The starting design was a 63-residue minibinder that laid its first and third helices against an acidic patch on TsaE, a tRNA threonylcarbamoyladenosine biosynthesis protein from Gammaproteobacteria. Every structure and every verdict on binding here came from computation, not measurement.

Target: MIEKQFFLADEAALLALAERLARLVDGTKGRYQAALTVYLLGELGAGKTTFSRGFIQALGHQGKVKSPTYTLVESYQLGAWQVHHFDLYRLADPEELEFMGIRDYLDSNTIILAEWPQRGAGVLPEPDLKIVIDYVDTSRSLTLGALTTRGRELLDKL

Starting binder: SRRERRRRQHRQLWEFFREFKRLKAEGRYEEAERLRRRMERELGPNIDPKVREAYDRLERLFR

A model of the two together, with the target as the first chain:
């Protein structure tokens, strides 16, 4: 597994990194037949939703982005991209994702951002990128891991 | 749109699944059977073809 680690002094740095990734992803539109799947890991308040907001806003969303903790998924149509933001914190059974139609979320020009992905283990698609956000005093450390060739190509350019 | 209809039906299936699991865990099998029949009535006649597999899977899980 190939990884890069980023020290993020503040929220602005976290948002800037999310924007950089979003721009790289946007540059790949039309190249792939499968969804891009990104896992977001970290303790409550570590920055998963902030990263998701920066990413979604950088792709053109104008508005607030809240974690869909109770609805499990919020979907955004952003130009050619469809972004599905999952928060699986309250997921009781991974099979719920099957009945929610997860398989219909896996088309070309689709991006899955999954917070608390471990709750969906066995059903949620395997990630191209895994993001781990840790506290470092009042700052953050972000570890970005690439698990597929597609993920590695993005990581190499980030 | 068809995508909106499909997503609505998937949300309905998700809600049915959660309630089936709860009723079965509580031993309330007659209520679970009534819920299955309600699902057939409300979703069965107009189920989107792309939702059919999930619908059939849920119906099998009940048995």
């Amino acid at each position: 597994m190939i990884e890069k680690q980023f020290f993020l002094a503040d929220e602005a740095a976290l948002l800037a990194l999310a924007e950089r990734l979003a721009r790289l992803v946007d540059g790949t539109k039309g190249r792939y037949q499968a969804a891009l799947t990104v896992y977001l890991l970290g303790e409550l308040g570590a920055g998963k939703t902030t990263f998701s907001r920066g990413f979604i806003q950088a792709l053109g969303h104008q508005g607030k982005v809240k974690s869909p903790t109770y609805t499990l998924v919020e979907s955004y149509q952003l130009g050619a991209w469809q972004v599905h933001h999952f928060d699986l914190y309250r997921l009781a059974d991974p099979e719920e994702l099957e009945f929610m139609g997860i398989r219909d979320y896996l088309d070309s020009n689709t991006i899955i951002l999954a917070e608390w992905p471990q709750r969906g283990a066995g059903v949620l698609p395997e990630p191209d990128l895994k993001i781990v956000i840790d506290y470092v005093d009042t700052s953050r450390s972000l570890t970005l891991g690439a698990l597929t060739t597609r993920g590695r190509e993005l990581l190499d350019k980030l | 749109s068809r995508r909106e209809r499909r997503r609505r039906q998937h949300r309905q299936l998700w809600e049915f699944f959660r309630e089936f699991k709860r009723l079965k865990a509580e031993g309330r099998y007659e209520e679970a059977e009534r819920l299955r029949r309600r699902m057939e009535r409300e979703l069965g006649p107009n189920i989107d073809p792309k939702v059919r597999e999930a619908y059939d899977r849920l119906e099998r899980l009940f048995r």

The binder's Leu13, Phe17, Leu58 and Leu61 gathered around the target's Phe99, and its Trp14 lay against target Leu72 and Met100. Around them, binder Arg6, Lys21 and Arg57 formed salt bridges with target carboxylates. Throughout, all residues numbered 70 or above belong to the target, and the rest to the binder.

Round one put glycine in place of His10, tyrosine in place of Phe17 and arginine in place of Ala54. On helix 1, His10 had hydrogen-bonded to the target backbone at Phe99 and Gly101, while Phe17 rested against Asp93, Glu95, Glu96 and Phe99. Ala54, on helix 3, only grazed the target. The predicted binding outlook was positive, and this variant became the parent for further mutations. Tyr17 hydrogen-bonded to Asp93, and Arg54 reached both the Phe99 backbone and the Asp104 carboxylate, perhaps using room vacated by the histidine. Arg3 also gained a salt bridge to Asp107. Credit cannot be divided among the three mutations.

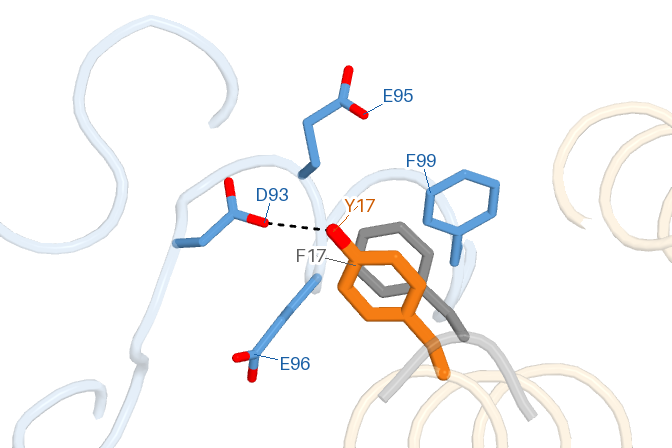
Tyrosine (orange) in place of Phe17 (gray), with target Asp93, Glu95, Glu96 and Phe99 in blue. In every panel, a dashed line is a polar contact in that particular model; the text counts only contacts that most of the models share.

Round two tried proline in place of Arg7 and isoleucine in place of Leu13. Arg7 had hydrogen-bonded to target Gln82 and the Asp104 backbone while leaning on Tyr105; Leu13 touched Phe99. Compared with the parent, the pair produced far looser predicted binding. No reliable pose emerged. Proline probably disturbed helix 1, though the β-branched isoleucine may have contributed.

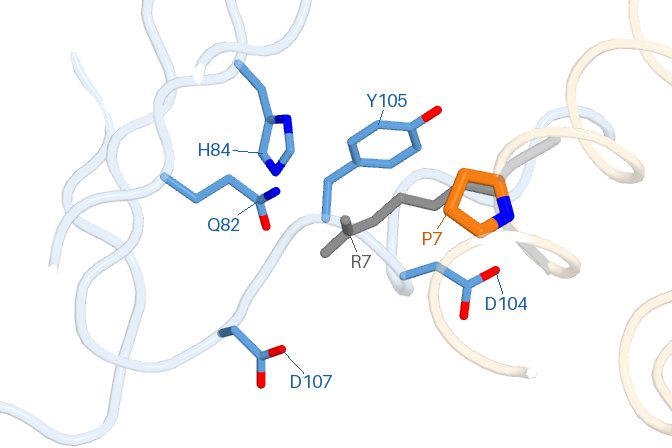
Proline in place of Arg7, overlaid on the parent's pose near target Gln82, Asp104 and Tyr105.

Round three placed histidines at Arg11 and Tyr17, and lysine in place of Arg54. These had hydrogen-bonded to target Tyr105, Asp93 and the Phe99 backbone respectively, with Arg54 also pairing with Asp104. The variant's computed affinity decreased relative to the parent. His11 and Lys54 found the backbones of Thr71 and Glu98, while His17 kept only Phe99. Losing the links to both aspartates plausibly outweighed the new bonds.

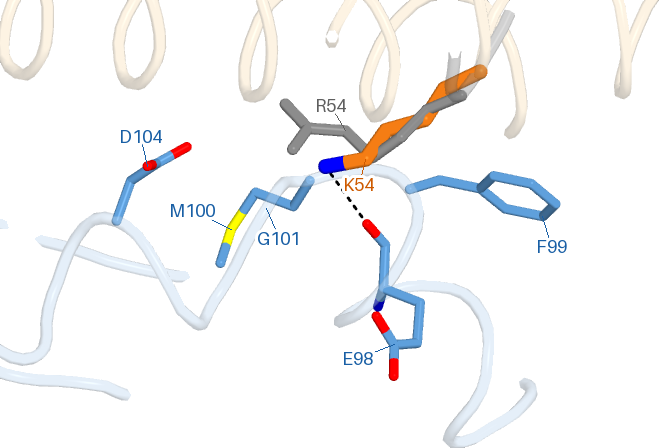
Lysine in place of Arg54, with target Glu98, Phe99 and Asp104.

Round four changed helix 3, with lysine in place of Arg57 and glutamine in place of Leu61. In this parent Arg57 merely brushed target Glu98 and Phe99, and Leu61 sat against Phe99. The modelled interface was about as stable as before, and the parent was kept. Lys57 had no lasting partner, and Gln61 hydrogen-bonded to Glu95, apparently a fair exchange for a hydrophobic contact.

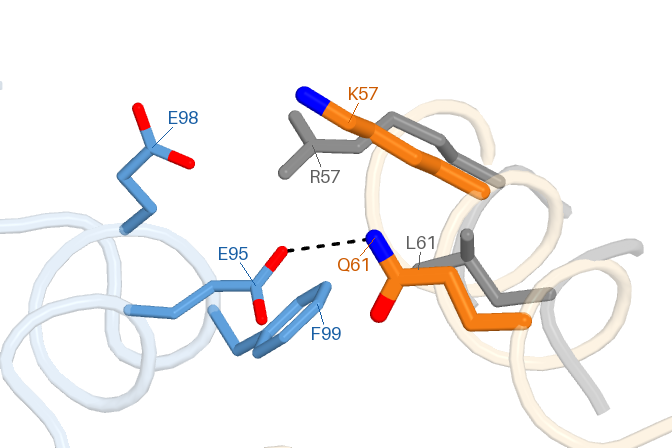
Lysine in place of Arg57 and glutamine in place of Leu61, with target Glu95, Glu98 and Phe99.

Round five put methionine in place of Arg11 and proline in place of Trp14. Arg11 had bonded to target Tyr105; the tryptophan covered Thr71, Leu72 and Met100 and hydrogen-bonded to Glu96. The predicted outlook for binding was strongly negative. The binder could not be placed with confidence. Proline is the likelier culprit, since it lacks the amide hydrogen needed in the middle of a helix.

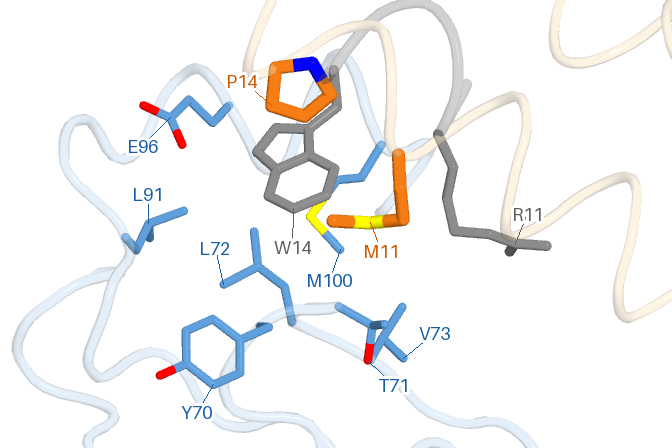
Proline in place of Trp14 and methionine in place of Arg11, with target Thr71, Leu72, Glu96 and Met100.

Round six tried glutamine in place of Arg7, the partner of target Gln82, Asp104 and Tyr105, and threonine in place of Leu13, which flanked Phe99. Against the parent, these gave much looser computed binding. There was no dependable pose to inspect. Removing a positive charge near Asp104 and shrinking the hydrophobic surface beside Phe99 could each have hurt.

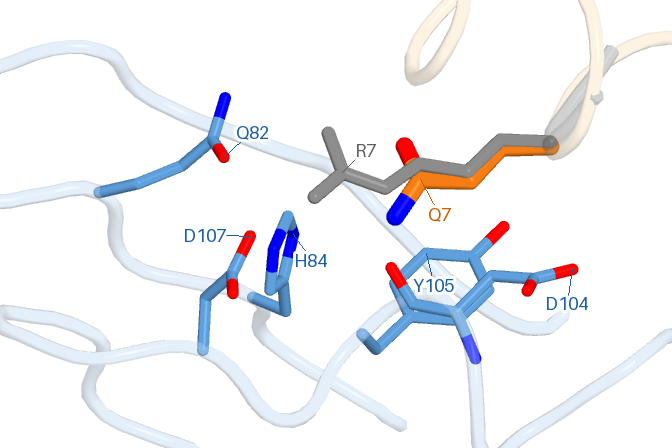
Glutamine in place of Arg7, overlaid on the parent's pose near target Gln82, Asp104 and Tyr105.

Round seven combined methionine in place of Arg11 with serine in place of Trp14, changing the residue bonded to target Tyr105 and the ring spanning Thr71, Leu72, Glu96 and Met100. Predicted affinity roughly matched that of the parent, which stayed. Met11 settled on Leu72 and Met100, while Ser14 touched Met100 and hydrogen-bonded to the Glu96 backbone. The methionine may have made up for some of the lost ring's packing.

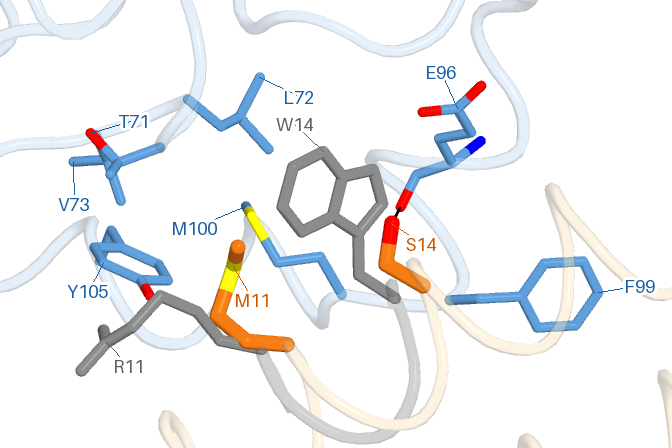
Serine in place of Trp14 and methionine in place of Arg11, with target Leu72, Glu96, Met100 and Tyr105.

Round eight made one mutation, lysine in place of Arg18. This helix 1 arginine had formed a salt bridge with target Glu96, close to the like charge of Arg90. The interface was predicted to be far less stable. Although the charge was conserved, no convincing pose remained. The guanidinium's reach or hydrogen-bonding geometry may matter, but the contacts do not explain so large a loss.

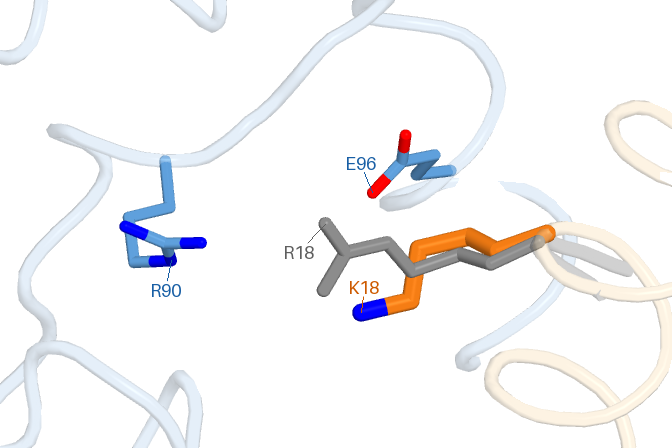
Lysine in place of Arg18, overlaid on the parent's pose beside target Arg90 and Glu96.

Round nine put lysine in place of Arg3, phenylalanine in place of Leu13 and leucine in place of Arg57. Arg3 had paired with target Asp107, Leu13 lay on Phe99, and Arg57 made only glancing contact. The computed binding outlook was sharply negative. With the pose uncertain, crowding of Phe99 by the new ring is only one possible cause.

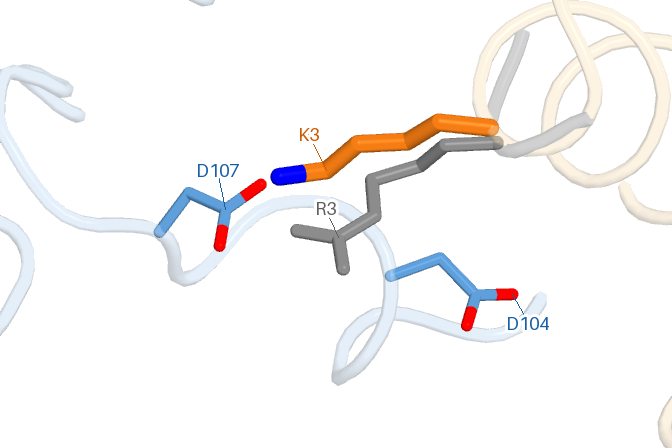
Lysine in place of Arg3, overlaid on the parent's pose near target Asp104 and Asp107.

Round ten paired phenylalanine in place of Leu13, beside target Phe99, with lysines in place of Arg6 and Arg7. Both arginines had engaged Asp104, through its side chain and backbone respectively. The set produced far looser modelled binding than the parent. Again the binder found no clear position. Every variant altering Leu13 had fared badly, but each also replaced an arginine early in helix 1, so the effects cannot be separated.

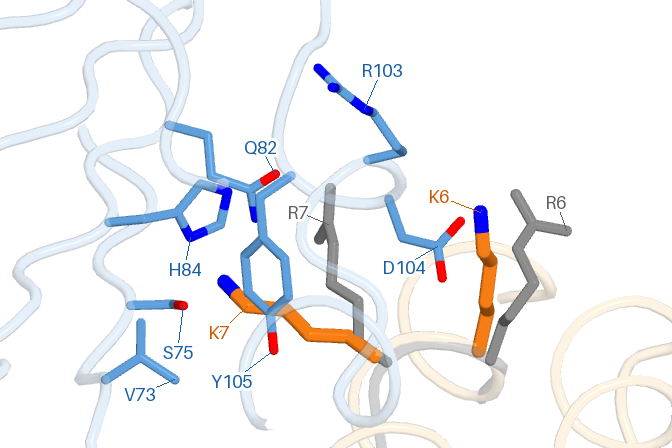
Lysines in place of Arg6 and Arg7, overlaid on the parent's pose near target Gln82, Asp104 and Tyr105.

Round eleven tried methionine in place of Arg11, the partner of target Tyr105, and lysine in place of Arg57, which skimmed Glu98 and Phe99. Predicted affinity increased, and the variant became the new parent. Met11 rested on Met100, while Lys57 lay along Phe99 and formed a salt bridge with Glu95. A hydrophobic contact and a charge pair both seem to suit this surface, although each mutation had already appeared in a neutral combination and neither was tested alone.

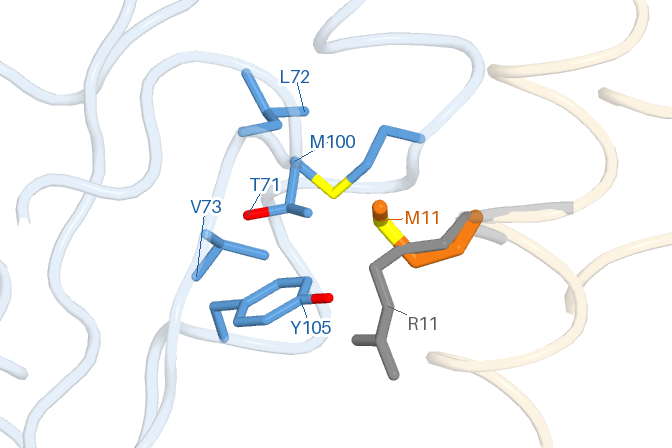
Methionine in place of Arg11, with target Leu72, Met100 and Tyr105.

Round twelve put alanine in place of Gly10, serine in place of Trp14 and tyrosine in place of Arg54. Gly10 had scarcely met target Phe99 and Met100, Trp14 contacted Leu72, Glu96 and Met100, and Arg54 held Asp104 and the Phe99 backbone. The resulting interface was computed to be much less stable. No trustworthy pose was found. Serine had been tolerated in round seven, so suspicion falls on the lost arginine or the added methyl at position 10.

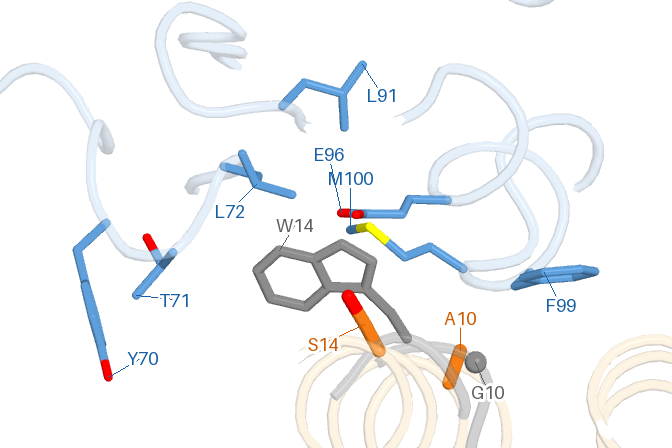
Serine in place of Trp14 and alanine in place of Gly10, with target Leu72, Glu96, Phe99 and Met100.

Round thirteen tested tyrosine in place of Arg3, which had paired with target Asp107 and hydrogen-bonded to the Asp104 backbone. The predicted binding outlook was negative. Tyr3 made no persistent contact, and the distant bridge from Lys57 to Glu95 also disappeared. A neutral ring seems a poor substitute for a cation beside these aspartates.

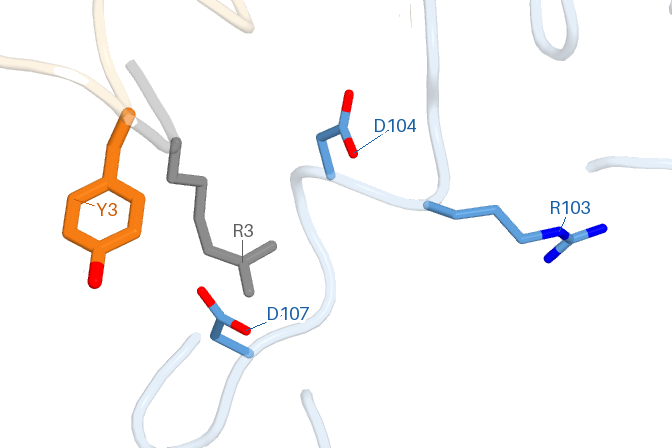
Tyrosine in place of Arg3, with target Arg103, Asp104 and Asp107.

Round fourteen put glutamine in place of Met11, alanine in place of Lys21 and serine in place of Lys57. Met11 had touched target Met100, Lys21 bridged Asp93 and Glu96, and Lys57 paired with Glu95. Compared with the parent, the trio produced much looser predicted binding. Gln11 bonded to the backbone of Thr71 and Val73, but Ala21 and Ser57 offered almost nothing, and Tyr17 lost its bond to Asp93. Stripping two cations from so acidic an interface probably contributed.

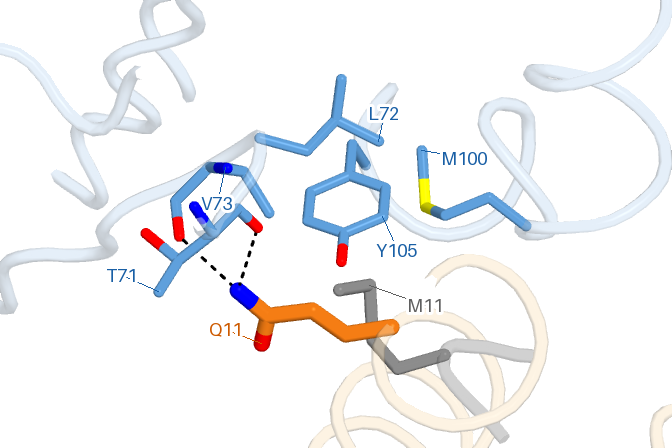
Glutamine in place of Met11, with target Thr71, Val73 and Met100.

Round fifteen tried serine in place of Arg6, arginine in place of Trp14 and leucine in place of Lys57. Arg6 and Lys57 had paired with target Asp104 and Glu95, and Trp14 lay across Leu72, Glu96 and Met100. The variant's expected affinity fell far below the parent's. Arg14 kept those neighbours and formed a salt bridge with Glu96, and Lys50 picked up Asp104. However, Ser6 and Leu57 largely disengaged, Arg7 and Arg54 lost their bonds to the target backbone, and Leu61 left Phe99, suggesting that both helices had loosened.

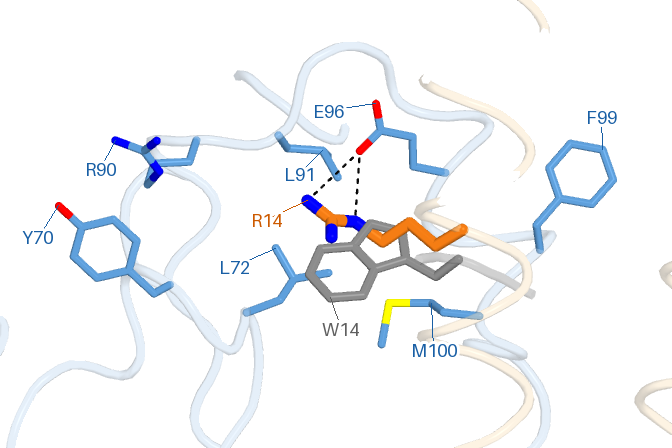
Arginine in place of Trp14, with target Leu72, Arg90, Glu96 and Met100.

Round sixteen put methionine in place of Trp14, whose ring had rested on target Leu72, Glu96 and Met100 and donated a hydrogen bond to Glu96. The modelled interface was more stable, and the mutation was kept. Met14 touched the same residues without the hydrogen bond, so a flexible hydrophobic chain probably fits this spot better than a rigid indole.

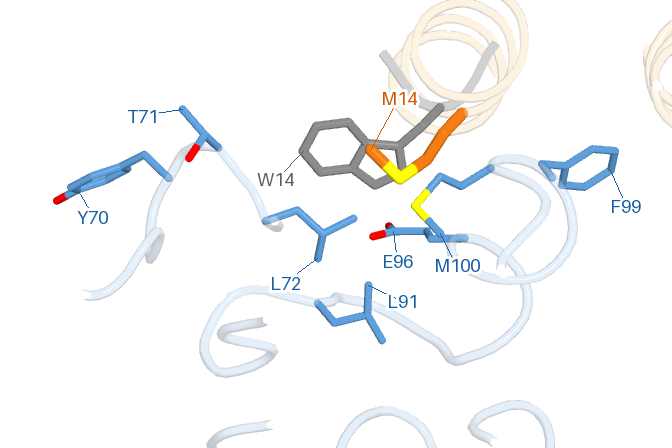
Methionine in place of Trp14, with target Leu72, Glu96 and Met100.

That variant was the best of the run, with a confidently modelled interface and far better predicted binding than the start. It carried Gly10, Tyr17 and Arg54 from round one, Met11 and Lys57 from round eleven, and Met14 from round sixteen.

Final binder: SRRERRRRQGMQLMEFYREFKRLKAEGRYEEAERLRRRMERELGPNIDPKVRERYDKLERLFR

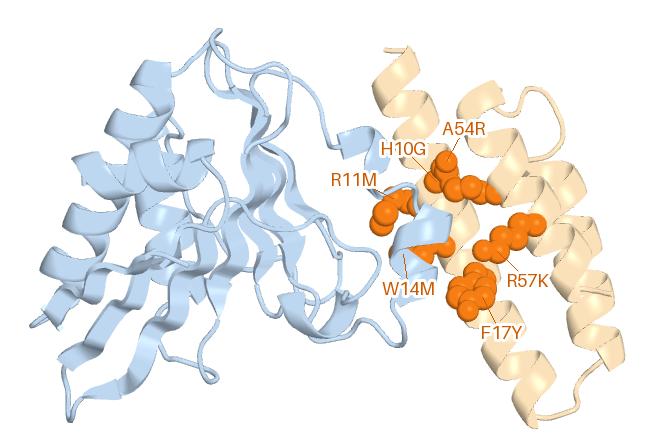
The final complex, with the target pale blue, the binder pale orange and side chains that differ from the start as orange spheres.

Against this target, the predictions favor a hydrophobic centre ringed by positive charge. Binder Leu13, Tyr17, Leu58 and Leu61 enclose target Phe99, with the tyrosine also bonding to Asp93, and methionines at 11 and 14 together cover target Met100 and Leu72. On one flank, arginines at 3, 6, 7 and 54 engage the target loop and helix around Asp104 and Asp107, with glycine at 10 perhaps leaving them room. On the other, Arg18, Lys21 and Lys57 meet target Asp93, Glu95 and Glu96. Single mutations support Arg3, Met14 and Arg18 most directly; the rest is inferred from contacts and combinations. The predictions argue against proline in helix 1, against removing the surrounding cations, against changing Leu13 together with the nearby arginines, and against assuming that lysine can stand in for arginine.